# Side-chain swaps in a minibinder for CutA

Target, the divalent-cation tolerance protein CutA from a Saprospiraceae bacterium: MIESRKILILYCPVPDEEIALQLGSKLVHLRLAACTQYWPVTSQFFWEGQAQKEGEYILWVKTFVELGMRAQNFLTENHPYRTACILTLHASVNEAYYSWMKTELGE

Starting binder, 80 residues: SLEKRKARIALAYLRRVYERLRARGFGEEEALRRLARRFRRQGFYFGEDREAEERGEAASPEEKERILEELVRRIREALQ

The site spans the target's P15 to I19, a strand surface bearing F45, W47, Q52, E54 and E56, and a helix end and loop from T76 to T83. All structures and binding effects here are model predictions, and experiments might show otherwise.

## The target's strands and the patch around D16

The first candidate swaps I to E at position 9 and R to M at position 41, and ranks far worse than the starting design. Binder I9, in helix 1, had nestled against target I19, N78 and P80. Binder R41, in helix 2, had lain against target F45 and W47, hydrogen-bonded to Q52 and formed a salt bridge with E54. No reliable pose emerges, plausibly because one swap charges a greasy contact while the other removes a paired charge.

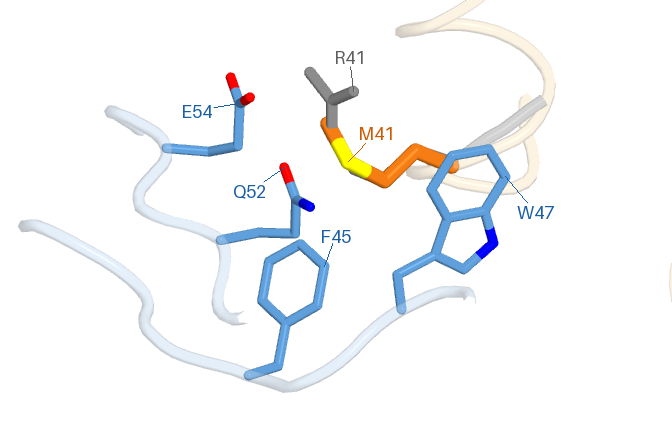
R to M at position 41 near target F45, W47, Q52 and E54, with the old side chain gray, the new orange and target residues blue. Dashes in these pictures mark polar contacts in a single prediction; the text follows the consensus of the predictions, so the two can differ.

Swapping R to Q at position 16, R to H at 41 and K to F at 64 comes out far behind in the prediction. Binder R16 had paired with target D16 and leaned on E18, whereas K64 only grazed target E48. The binding mode becomes uncertain, perhaps because neither glutamine nor a mostly neutral histidine replaces arginine's charge.

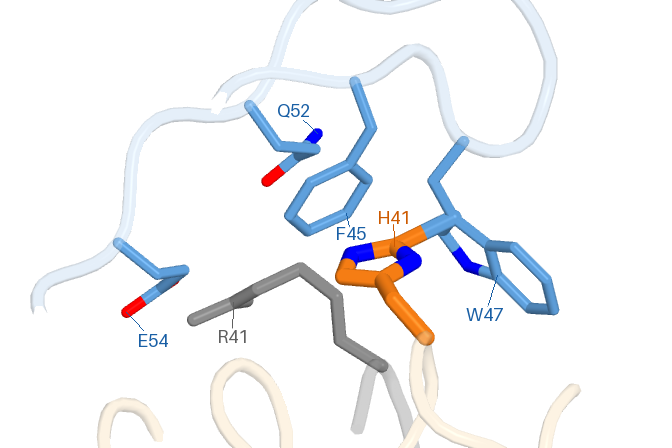
R to H at position 41, with target F45, W47, Q52 and E54.

A to S at position 10, R to N at 41 and E to M at 57 are together predicted to be very harmful. The model cannot place this binder with confidence. Binder A10 and E57 had little contact with the target, so suspicion falls on asparagine, which is probably too short to span the aromatic rings and reach target E54.

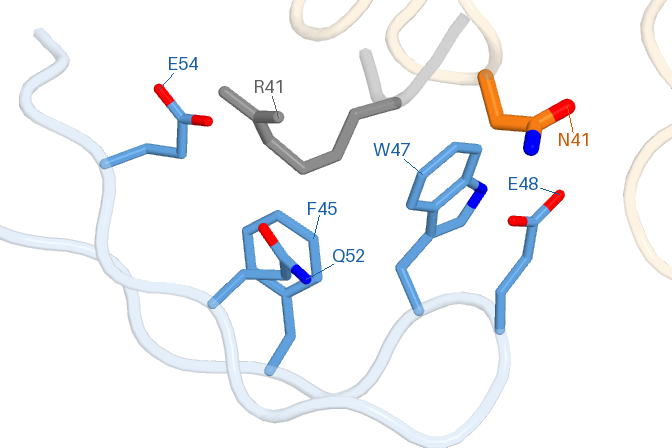
R to N at position 41, overlaid on the earlier pose, with target F45, W47, E48, Q52 and E54.

With R to E at position 16 and R to Y at 40, predicted affinity is much lower, and no dependable pose remains. Glutamate would face target D16 and E18 with a like charge. Tyrosine might preserve binder R40's contact with target W47, but not its salt bridge to target E48.

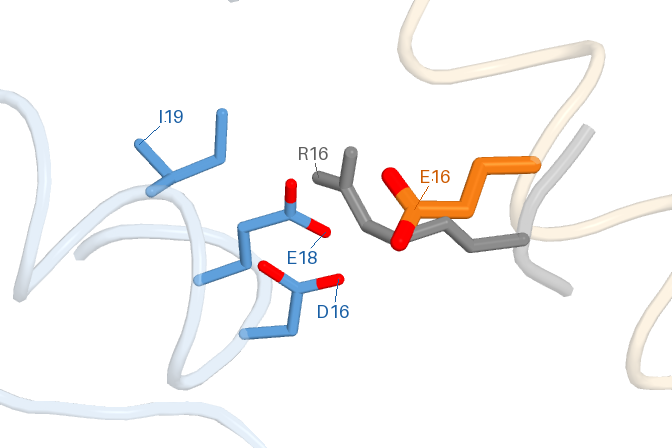
R to E at position 16, with target D16, E18 and I19.

## Around target P80 and Y81

The next candidate carries Q to I at position 42, Y to L at 45 and K to R at 64, and ranks worse. Binder Q42, in helix 2, had touched and hydrogen-bonded to target Y81, while the loop residue Y45 had bonded to P80 backbone to backbone and rested on R82. Isoleucine's side chain cannot hydrogen-bond, though the uncertain pose leaves the cause open.

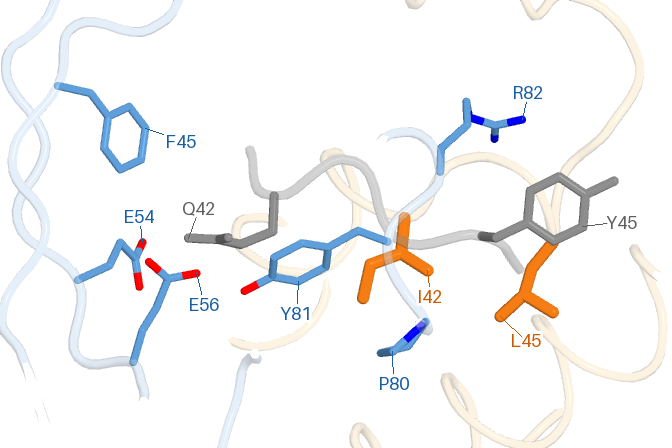
Q to I at position 42 and Y to L at 45, overlaid on the earlier pose, with target F45, E54, E56, P80, Y81 and R82.

Q to A at position 42 with E to I at 53 is predicted to diminish binding. These swaps remove the polar groups that bound target Y81 and R82, respectively, and either loss could explain why the complex is no longer well defined.

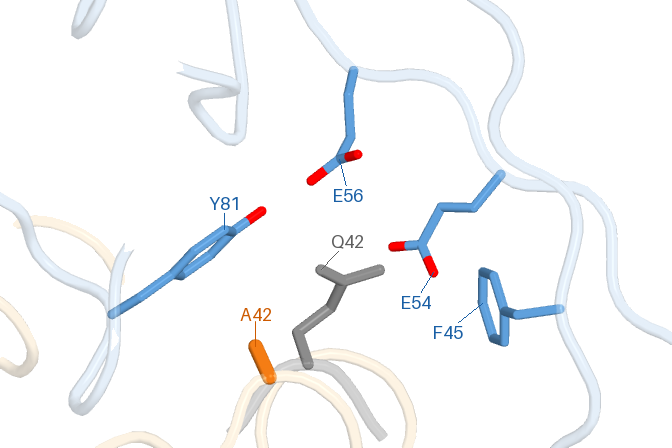
Q to A at position 42, with target F45, E54, E56 and Y81.

Combining R to N at position 16, Q to F at 42 and R to Q at 50 comes out behind in the prediction, without a convincing pose. Losing binder R50 should ease repulsion from target R82, but any benefit seems outweighed by giving up the charge facing target D16 or the polar group beside Y81.

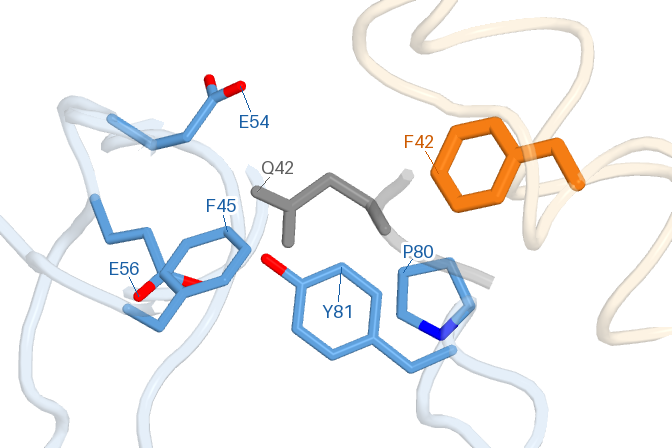
Q to F at position 42, overlaid on the earlier pose, with target F45, E54, E56, P80 and Y81.

I to A at position 9 and G to F at 56 lower predicted affinity, again leaving the placement unclear. Alanine probably underfills the space among target I19, N78 and P80. Binder G56 had no consistent contact, although a bulky ring there could disturb helix 3.

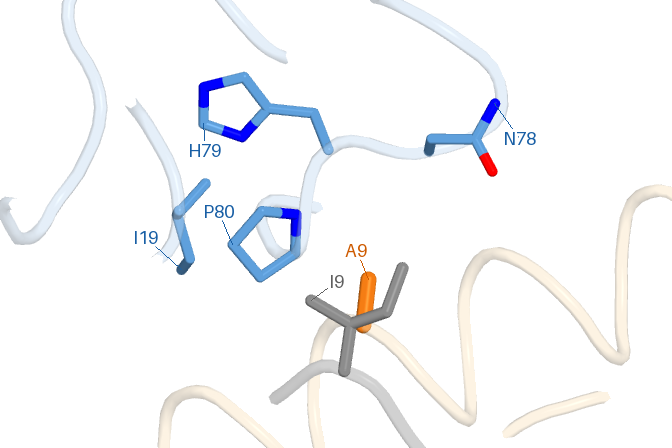
I to A at position 9, with target I19, N78, H79 and P80.

Q to R at position 42 with Y to A at 45 ranks better, and this candidate becomes the current lead. Binder R42 retains the contact and hydrogen bond with target Y81 and adds salt bridges to E54 and E56. Binder A45 keeps the backbone bond to target P80 and still touches R82, so these contacts need no ring. Binder E57 also meets target E48. The new charge pairing is the likeliest benefit, though neither swap is tested alone.

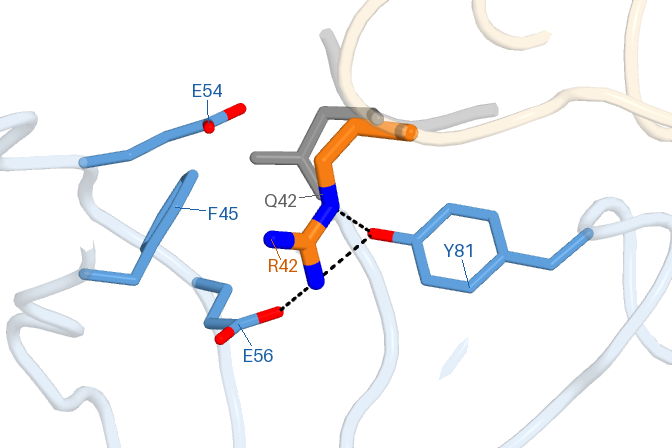
Q to R at position 42, with target F45, E54, E56 and Y81.

## The binder loop beside target R82

R to T at position 5, A to K at 45 and E to D at 48 rank far worse than the current lead. Position 5 makes only glancing contact either way. Binder K45 reaches the backbone of target T76 and H79, while binder K6 loses its bonds to those residues and Y81, suggesting that the lysines compete. The shorter binder D48 also gives up the salt bridge that glutamate made with target R82.

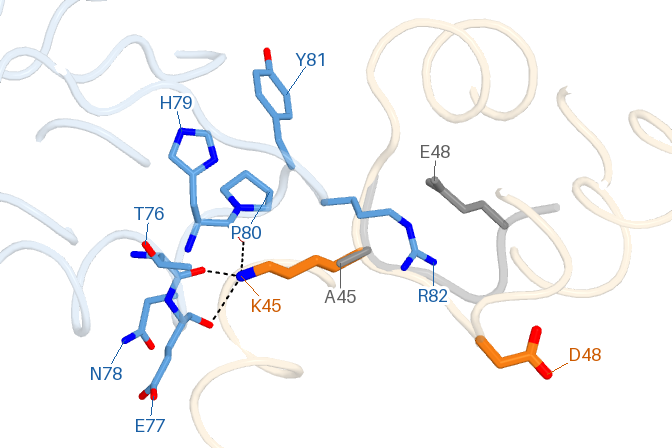
A to K at position 45 and E to D at 48, with target T76 through R82.

The prediction puts G to L at position 43 with R to I at 50 far behind, with no trustworthy pose. Binder G43 had bonded backbone to backbone with target R82, and leucine may resist a loop shape that glycine allows. Binder R50's contact with that same arginine is also at stake.

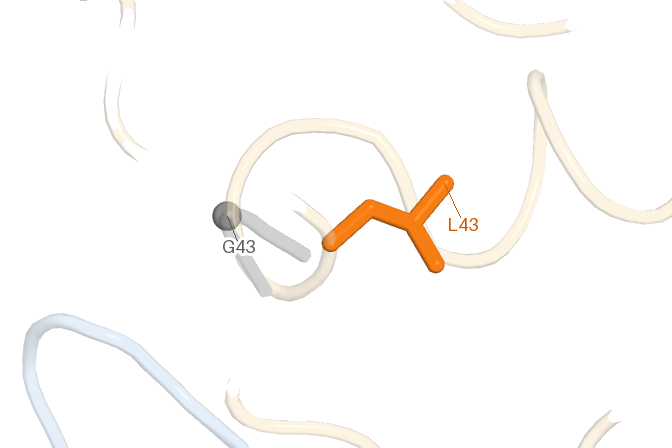
G to L at position 43, overlaid on the earlier pose, with no target residue near enough to draw.

R to Y at position 16, R to Y at 40 and F to I at 44 are predicted to diminish binding sharply, and the model settles on no clear arrangement. The tyrosines cannot form salt bridges with target D16 and E48, and branched isoleucine may fit target P80 and Y81 less well than the flat ring of binder F44.

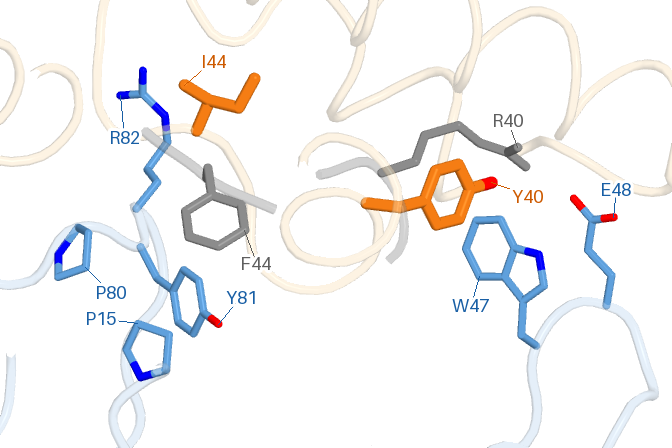
F to I at position 44 and R to Y at 40, with target P15, W47, E48, P80, Y81 and R82.

## The flanking helices

Swapping K to A at position 6, R to K at 42 and K to N at 64 is predicted to be harmful. Binder A6 touches target N78 but loses the bonds to the backbone of T76, H79 and Y81. Binder K42 keeps the salt bridge to target E56, yet drops that to E54 and the hydrogen bond to Y81, suggesting that arginine's broader tip matters. Binder N64 loses a salt bridge to target E48, and binder R38 and R40 lose theirs too.

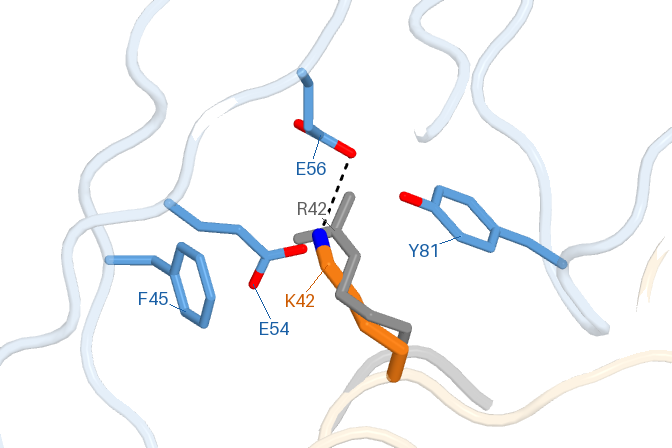
R to K at position 42, with target F45, E54, E56 and Y81.

L to V at position 2 with K to E at 4 comes out ahead in the prediction and becomes the current lead. Binder V2 rests on target E77 as leucine did, and position 4 has no lasting contact. Binder K6 gains contact with target N78, while R42 loses its hydrogen bond to Y81. These shifts do not clearly explain the gain.

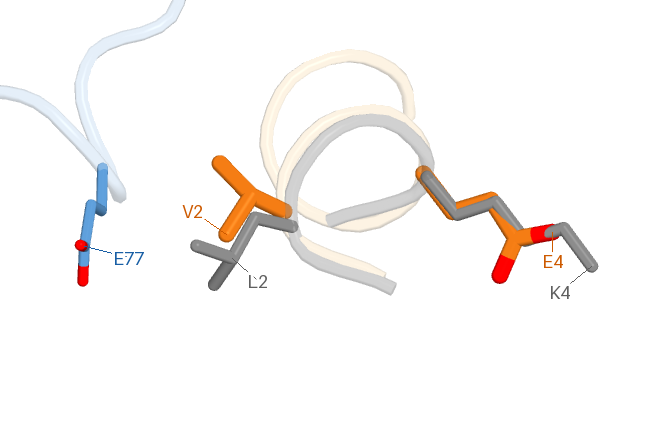
L to V at position 2 and K to E at 4, with target E77.

With R to Y at position 41 and G to W at 47, the candidate ranks worse. Binder Y41 still lies against target F45 and W47, but leaves Q52 and offers E54 a hydrogen bond instead of a salt bridge. Binder R42 also loses its bridge to E54, so aromatic contact seems a poor substitute for charge. Binder W47 keeps glycine's backbone bond to target R82, while binder E48 loses its own.

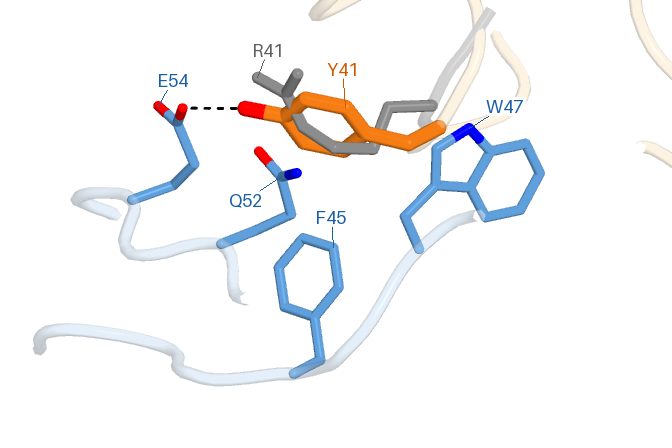
R to Y at position 41, with target F45, W47, Q52 and E54.

L to A at position 14, E to F at 53 and E to Q at 57 are predicted to boost binding and are carried forward. None of these positions holds a steady contact in the current lead. Binder F53 now lies against target R82, possibly a cation–π interaction, and binder R50 gains hydrogen bonds to target T83 and the R82 backbone. Some contacts lapse, including binder G47's bond to R82. Since A14 and Q57 stay clear of the target, phenylalanine is a plausible but unproven source of the gain.

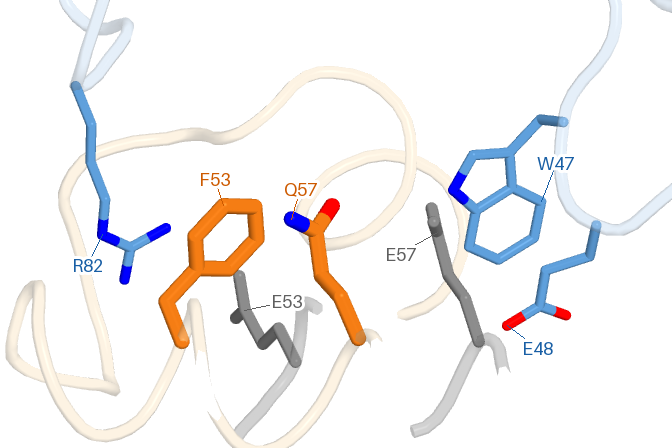
E to F at position 53 and E to Q at 57, with target W47, E48 and R82.

## What the target wants from a binder

That last candidate is the best overall, ranking far better than the start with a confidently modelled interface. It carries V2, E4, A14, R42, A45, F53 and Q57.

Final binder: SVEERKARIALAYARRVYERLRARGFGEEEALRRLARRFRRRGFAFGEDREAFERGQAASPEEKERILEELVRRIREALQ

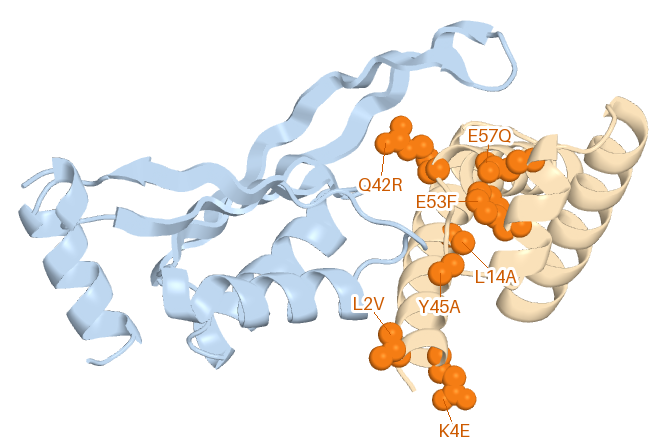
The final complex, with the target pale blue, the binder pale orange and side chains that differ from the start as orange spheres.

Although the swaps come in groups, the predictions consistently favor positive charge facing the target's acids: binder R16 at D16, R41 at E54 beside the F45 and W47 rings, and R42 at E54 and E56. They also favor binder K6 against the backbone of target T76, H79 and Y81, and substantial nonpolar or aromatic side chains, as in binder I9, Y13 and F44, over target P15, I19 and P80. Around target R82, the preferred binder has G43 and a small A45 making backbone bonds, with F53 alongside.

The predictions argue against neutral or acidic replacements for those arginines, a small or charged residue at binder position 9, bulk at 43, and a lysine at 45 that may displace K6.